# Side-chain replacements in a minibinder against a pyridoxamine 5'-phosphate oxidase family protein

A tyrosine on a β strand marked the site on this target, a pyridoxamine 5'-phosphate oxidase family protein from Bacteroidota. Around it lay several loops and a helix bearing both hydrophobic and charged side chains. All structures and outcomes here were predicted by computation, and real binding may differ.

Target sequence: MIKNLNTDGCLKLLGENYIGRLGFVSGQSPCVIPITYFHDAEEKCIISYSFIGHKLESMRRFPAVSLQVDNIADVHHWQSVLIQGRFEELKGSTAKKYLHKFAQGVQKIIEDRKDGNPKSISDFSANITGKEAPVAYLIRINNISGKYRESK

Starting binder, 92 residues: SEMEELFDLLDRAGSMSEEEKRDLARRIKDFLKRYNITPGEFAAERREARGTDSPLSAIFFALLWFALSLEEDGDDEDFIDFLLLFVDFLNQ

Structure prediction before any mutation:
Amino acid sequence: MIKNLNTDGCLKLLGENYIGRLGFVSGQSPCVIPITYFHDAEEKCIISYSFIGHKLESMRRFPAVSLQVDNIADVHHWQSVLIQGRFEELKGSTAKKYLHKFAQGVQKIIEDRKDGNPKSISDFSANITGKEAPVAYLIRINNISGKYRESK
Amino acid sequence: SEMEELFDLLDRAGSMSEEEKRDLARRIKDFLKRYNITPGEFAAERREARGTDSPLSAIFFALLWFALSLEEDGDDEDFIDFLLLFVDFLNQ
Repeated sequence: MIKNLNTDGCLKLLGENYIGRLGFVSGQSPCVIPITYFHDAEEKCIISYSFIGHKLESMRRFPAVSLQVDNIADVHHWQSVLIQGRFEELKGSTAKKYLHKFAQGVQKIIEDRKDGNPKSISDFSANITGKEAPVAYLIRINNISGKYRESK
Repeated sequence: SEMEELFDLLDRAGSMSEEEKRDLARRIKDFLKRYNITPGEFAAERREARGTDSPLSAIFFALLWFALSLEEDGDDEDFIDFLLLFVDFLNQ
């Protein structure tokens, strides 16, 4: 039976992961891509970065975004959380503050997982050789909801 | 070459003292600025030369790039801090 994941379960799933699926609007189309993130539970936000491009421009134009995170062992054992929130681009000292949190947070999650073969996603390798530095941003969380299944 | 030497030092960074890691970070930053190489370009050259495919290395080089883009003159601490986190990651 599929059940609602309570708040603590949602926060736990968010805090144990560093890869999610970012939903954003490009023109009139919904788009979903993988990103690396860190959930700052204290500040109630998601920290991430983006290279300059159409994704960043789309979020600047229409900042309503979503983030989906899951753990799926099989069709009978999984958890999924959905965040709905708002893109906020960071600059200056604020960006420095949050990027330190991001780096330390992701490092800690990787240490705790003993992840010797990290998954590759487009944000990891995309545009790393481009000409412009990446941009730091937050997702200000408006709503968190989740679902799970733990047996037939 | 100096770039290859820096790659070799990164490969061995797990055995370095804190002071040695900070010195390595300063050397990498100075090298990038001297030759006008972005951290992304440095990461791509390292990946080509070493054959490493860790996507998490790309995260840390992107963060180093961001730190360089936000530096006010004379402040190396953000770049050093991010490089130290990267070195700690490599030791896992």

The binder's fourth helix lay against target Tyr49, Leu99, Phe102 and the loop from Gly130 to Pro134, while its fifth followed the target helix from Lys96 onward. Each round modified the best design so far, called the template.

## Round 1: Asp88Glu and Phe89Ala

Binder Asp88 and Phe89, late in helix 5, each only grazed target Gln107. Against the template, the predicted outcome for Asp88Glu with Phe89Ala was a wash, and neither was kept. Ala89 still brushed Gln107, while Glu88 came near the like charge of target Glu111. This edge apparently contributed little at that stage.

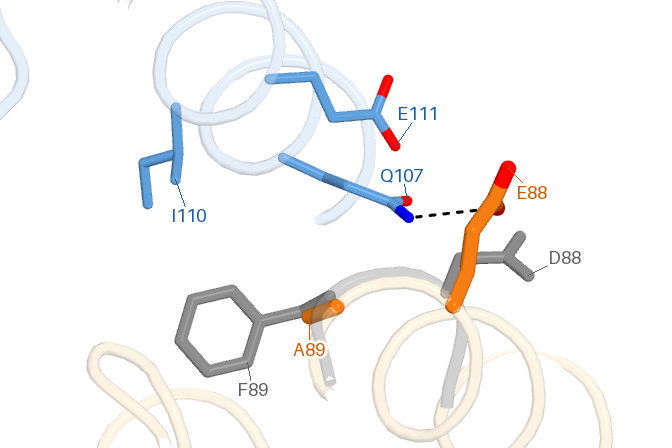
Asp88Glu and Phe89Ala near target Gln107, Ile110 and Glu111, with old side chains gray, new ones orange and target residues blue. The close-ups each come from a single predicted structure, whose polar contacts are dashed; the discussion ignores those that don't recur across predictions.

## Round 2: Leu63Phe and Phe66Tyr

In binder helix 4, Leu63 rested on target Leu99, Phe102 and Ala103, and Phe66 on Ala95, Leu99, Pro134 and Ala136. Under Leu63Phe and Phe66Tyr, predicted affinity held steady, so the template stayed. Phe63 additionally reached target Tyr49, whereas Tyr66 gave up Ala136. Either both rings were tolerated, or a gain offset a loss.

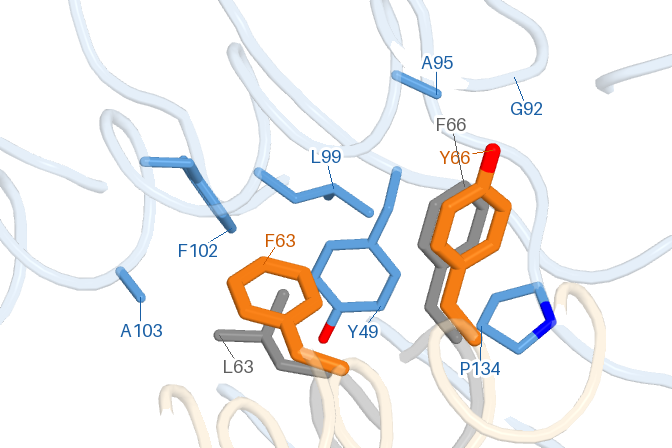
Leu63Phe and Phe66Tyr among target Tyr49, Leu99, Phe102 and Pro134.

## Round 3: Leu56Ala and Trp65Phe

Also in helix 4, binder Leu56 touched target Ile110 and Pro118, while Trp65 spread across Phe51 and the Gly130 to Pro134 loop. With Leu56Ala and Trp65Phe, the modelled interaction was undermined, and the pair was dropped. The variant could not be placed reliably. Both replacements removed hydrophobic surface, so either could have been responsible.

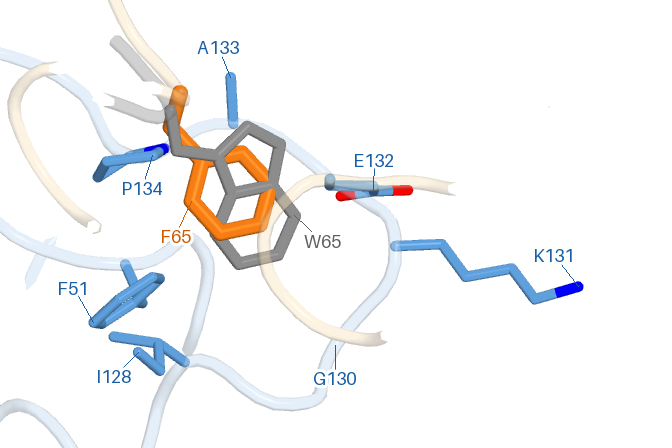
Trp65Phe beside target Phe51, Ile128 and the Gly130 to Pro134 loop.

## Round 4: Leu70Phe and Phe82Met

Binder Leu70 in helix 4 leaned on target Lys96, and Phe82 in helix 5 covered Leu99, His100 and Ala103. Leu70Phe with Phe82Met produced far tighter predicted binding, and this variant became the template.

Phe70 now lay on target Gly92, and Met82 kept its predecessor's partners. Nearby, binder Phe79 gained target Lys96 and Leu99, and binder Phe66 gained Tyr49, although binder Pro55, Ile59 and Leu63 lost some packing. A flexible methionine may have let the helices settle, or the new ring may have suited the backbone exposed at a glycine. Neither replacement was tested alone.

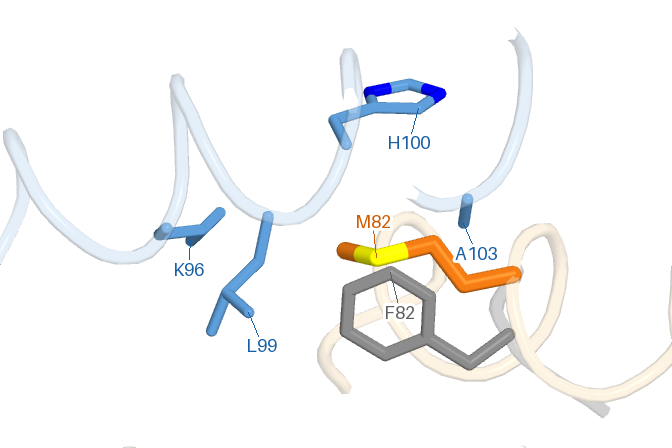
Phe82Met against target Lys96, Leu99, His100 and Ala103.

## Round 5: Leu56Arg and Phe70Leu

Binder Leu56 still met target Ile110 and Pro118, and Phe70 met Gly92. The computed outcome for Leu56Arg with Phe70Leu was a large loss, leaving the template unchanged. Arg56 retained Pro118 but lost Ile110, and Leu70 returned to Lys96. A charge probably suited the hydrophobic patch poorly, though removing the ring may also have undone part of the earlier gain.

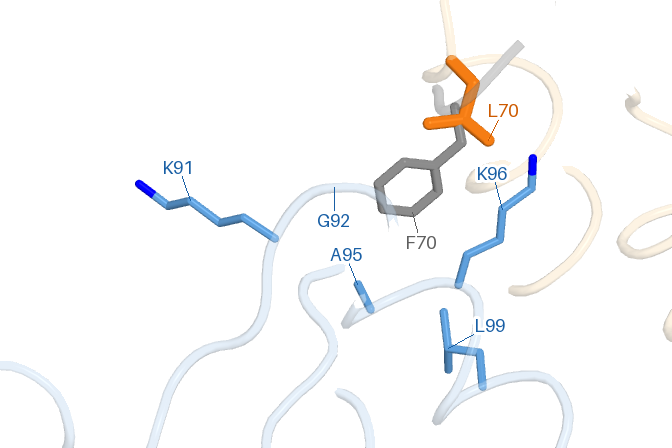
Phe70Leu near target Gly92, Ala95 and Lys96.

## Round 6: Ala62Tyr and Trp65Phe

Midway along helix 4, binder Ala62 sat against target Tyr49, and Trp65 against Phe51, Ile128 and the adjoining loop. Under Ala62Tyr and Trp65Phe, expected affinity fell steeply, and both were discarded. No dependable binding geometry emerged. There may have been no room for tyrosine opposite Tyr49, but the smaller ring at 65 was also suspect.

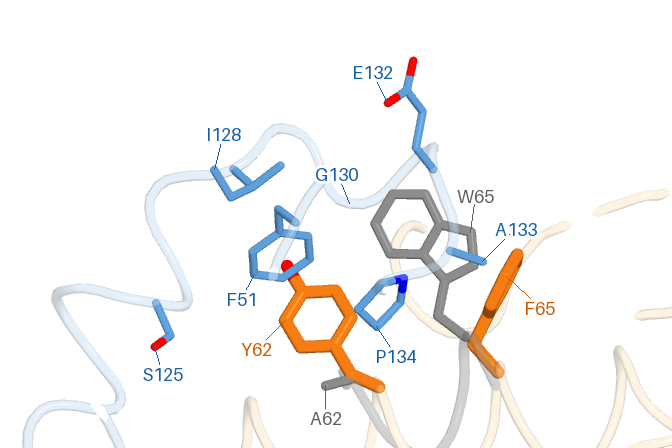
Ala62Tyr and Trp65Phe with target Phe51, Ser125, Ile128 and Pro134.

## Round 7: Arg47Asn and Ile59Val

Binder Arg47 in helix 3 skimmed target Ala126 and Ile128, while Ile59 in helix 4 lightly touched Thr36, Tyr49, Phe102 and Val106. Arg47Asn and Ile59Val severely undermined the predicted interaction and were not retained. Asn47 had no lasting partner, Val59 settled on Thr36 and Phe102, and binder Phe86 lost target Gln107. These modest changes did not explain so large a drop.

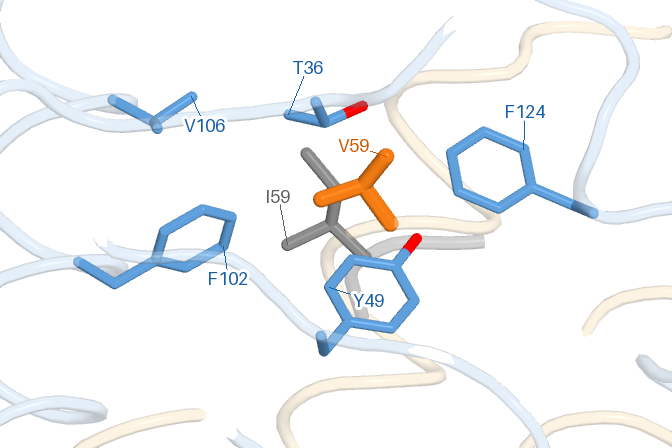
Ile59Val among target Thr36, Tyr49, Phe102 and Val106.

## Round 8: Pro55Trp and Ala58Val

Early in helix 4, binder Pro55 brushed target Pro118 and Ser122, and Ala58 rested on Ser125. Pro55Trp with Ala58Val produced looser modelled binding, so the template stood.

Trp55 reached target Ile19, Pro34, Ile35 and Ile121 and hydrogen-bonded to Thr36, while Val58 met Ile128. Binder Leu63 regained target Ala103, but Met82 lost target Leu99. The added bulk may have disturbed the seating elsewhere, outweighing the new contacts.

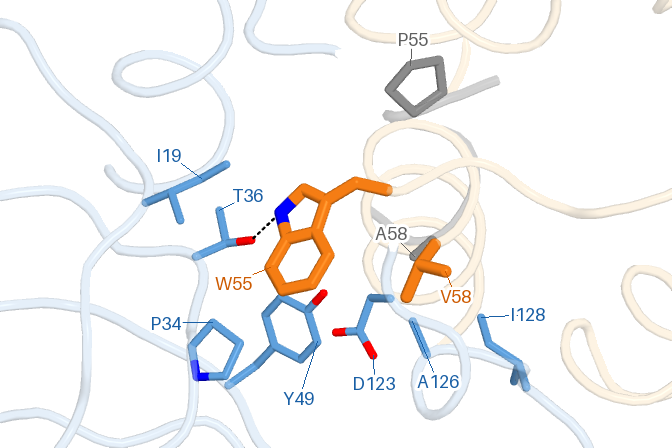
Pro55Trp and Ala58Val near target Ile19, Pro34, Thr36 and Ile128.

## Round 9: Phe66Val and Asp76Glu

Binder Phe66 nestled among target Tyr49, Leu99, Pro134, Val135 and Ala136, whereas Asp76 in helix 5 had no persistent partner. The predicted result of Phe66Val with Asp76Glu was a heavy loss, and neither went forward. The binder's position became uncertain. Valine was the likelier cause, since its short, branched side chain could hardly span the space the ring had filled.

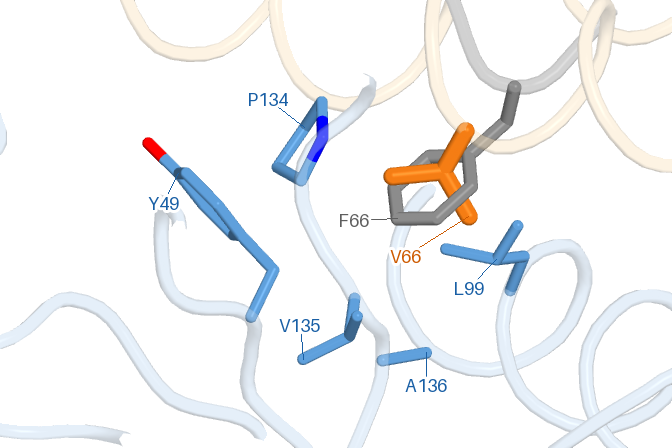
Phe66Val surrounded by target Tyr49, Leu99, Pro134, Val135 and Ala136.

## Round 10: Gly14Ser and Phe86Tyr

Binder Gly14 in helix 1 made no regular target contact, while Phe86 in helix 5 lay on target Ala103, Val106 and Gln107. Under Gly14Ser and Phe86Tyr, computed affinity dropped sharply, and the template was retained. No trustworthy complex was obtained. Burying a hydroxyl on that largely nonpolar surface could have been costly, though serine might also have affected the binder's fold.

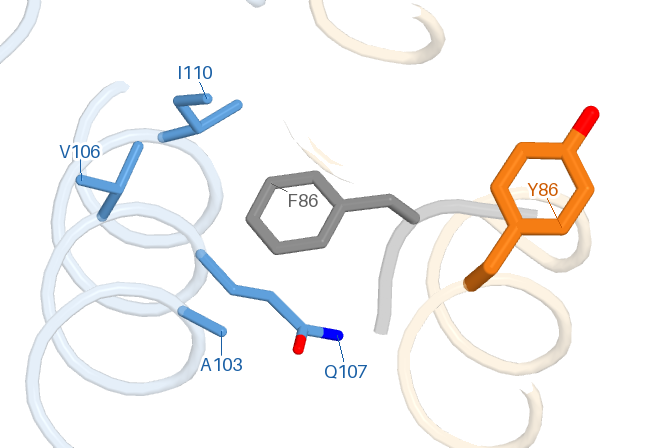
Phe86Tyr against target Ala103, Val106, Gln107 and Ile110.

## Round 11: Asp53Tyr and Phe79Leu

Asp53, in a binder loop, had no stable target contact, and Phe79 in helix 5 pressed on target Lys96 and Leu99. With Asp53Tyr and Phe79Leu, the modelled interaction was badly weakened, and both were set aside. The docking was too uncertain to read. Leucine may have lacked the ring's reach, or losing aspartate may have unsettled the loop before helix 4.

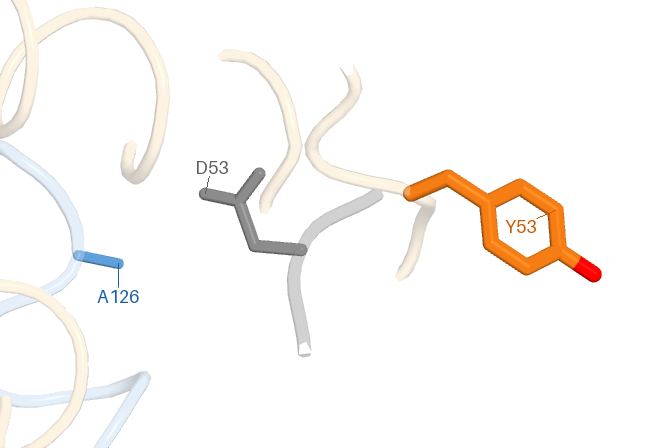
Asp53Tyr near target Ala126, with the variant laid onto the template's pose.

## Round 12: Ala62Phe and Leu63Val

Binder Ala62 faced target Tyr49, and its neighbor Leu63 only grazed target Ala103. Ala62Phe with Leu63Val produced far looser predicted binding and was rejected. Again, no reliable placement was found. Both aromatic replacements at 62 had now accompanied large losses, suggesting crowding, although valine's poor helix propensity could have contributed here.

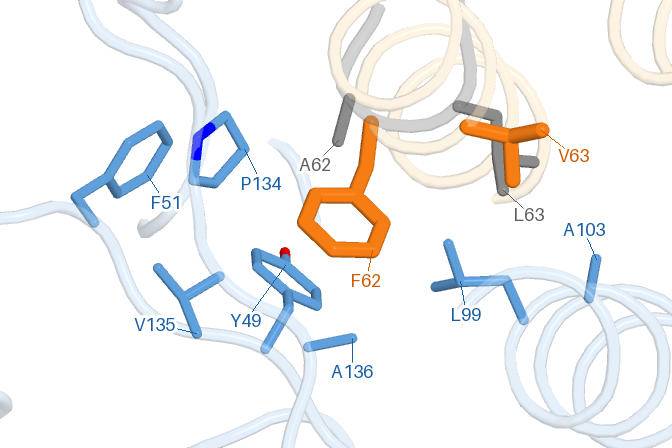
Ala62Phe and Leu63Val with target Tyr49, Phe51, Leu99 and Ala103.

## Round 13: Phe66Tyr and Asp78Arg

Binder Phe66 sat between target Tyr49, Leu99 and Pro134 to Ala136, while Asp78 in helix 5 formed a salt bridge with Lys96. The computed outcome for Phe66Tyr with Asp78Arg was a large loss, so the template remained. New contacts could not be assigned with confidence. Because Tyr66 had been tolerated in round 2, repulsion between arginine and Lys96 seemed likelier, though that tolerance came with different neighbors.

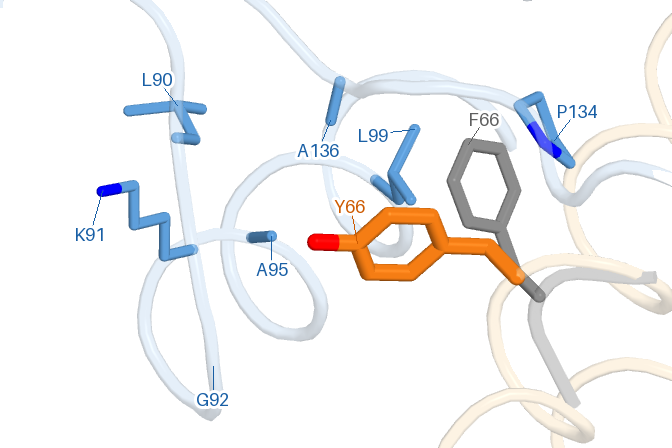
Phe66Tyr near target Ala95, Leu99, Pro134 and Ala136.

## Round 14: Phe70Asn and Asp78Trp

Binder Phe70 covered target Gly92, and Asp78 paired with Lys96. Under Phe70Asn and Asp78Trp, predicted affinity went down, and the pair was not kept.

The binder shifted, with Asn70 making a backbone hydrogen bond to Lys96 and Trp78 lying on Lys96 and Leu99. Binder Ile59, Ala62 and Leu63 gained packing, but Phe66 lost target Tyr49, Val135 and Ala136. The new contacts apparently could not make up for that loss and the missing salt bridge.

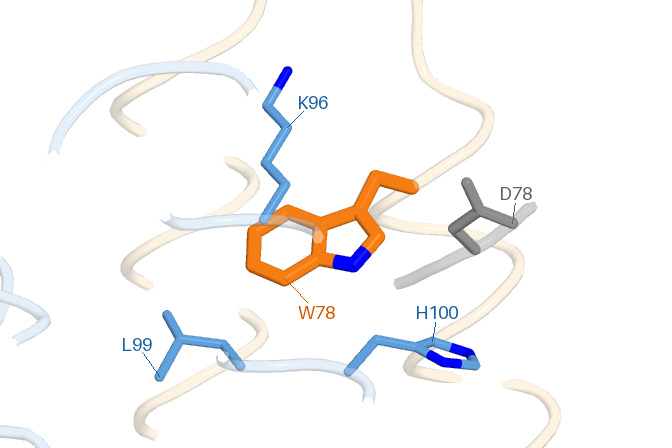
Asp78Trp beside target Lys96, Leu99 and His100.

## Round 15: Leu56Ile and Ser69Lys

Toward opposite ends of helix 4, binder Leu56 touched target Ile110 and Pro118, and Ser69 just reached Ala133. Leu56Ile and Ser69Lys reinforced the predicted interaction, and both entered the template.

Ile56 kept Ile110 and exchanged Pro118 for Asn117. Lys69 lay along Ala133 and hydrogen-bonded to the backbone of target Pro134. Binder Pro55, Ile59 and Asp75 also gained packing against target Ile19, Phe102 and Lys96, respectively. Lysine's reach plausibly secured the loop while isoleucine preserved a hydrophobic fit, but their shares could not be separated.

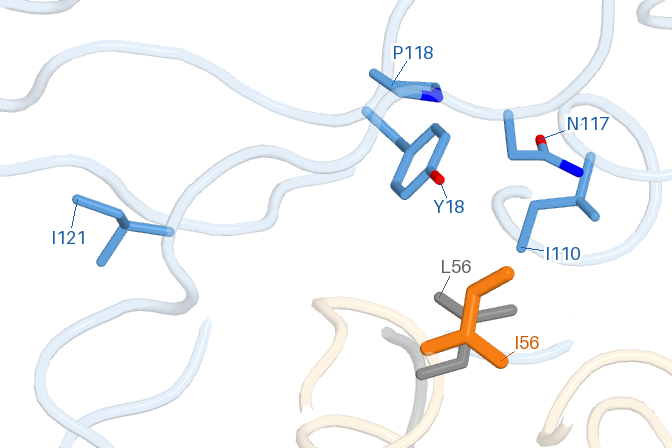
Leu56Ile among target Tyr18, Ile110, Asn117 and Pro118.

## What the target asked of a binder

The best design overall came from round 15 and carried Leu56Ile, Ser69Lys, Leu70Phe and Phe82Met. Its predicted binding was far better than the starting design's, with a confidently modelled interface.

Final sequence: SEMEELFDLLDRAGSMSEEEKRDLARRIKDFLKRYNITPGEFAAERREARGTDSPISAIFFALLWFALKFEEDGDDEDFIDMLLLFVDFLNQ

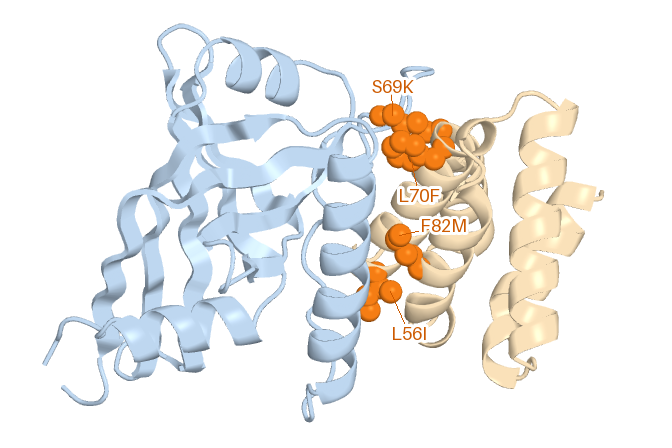
The final complex, with the target pale blue, the binder pale orange and side chains that differ from the start as orange spheres.

The predictions favored a hydrophobic face on binder helices 4 and 5. Trp65 covered target Phe51 and the nearby loop, Phe66 bridged target Tyr49 and Leu99, and aliphatic Ile56 and Ile59 met target Ile110 and Phe102. Binder Phe79, Met82, Leu85 and Phe86 lined the target helix. Phenylalanine at 70 was favored together with methionine at 82, although Phe70 was not among the final close contacts. Polar contacts completed the interface, with binder Lys69 reaching the target backbone and an aspartate, finally Asp75, pairing with target Lys96.

The predictions disfavored aromatic bulk at binder position 62, enlarging 55 and 58 together, smaller side chains at 59, 65, 66 or 79, alanine or arginine at 56, a hydroxyl at 86, and losing the acid at 78. Since every replacement came paired with another, each of these preferences remained an inference.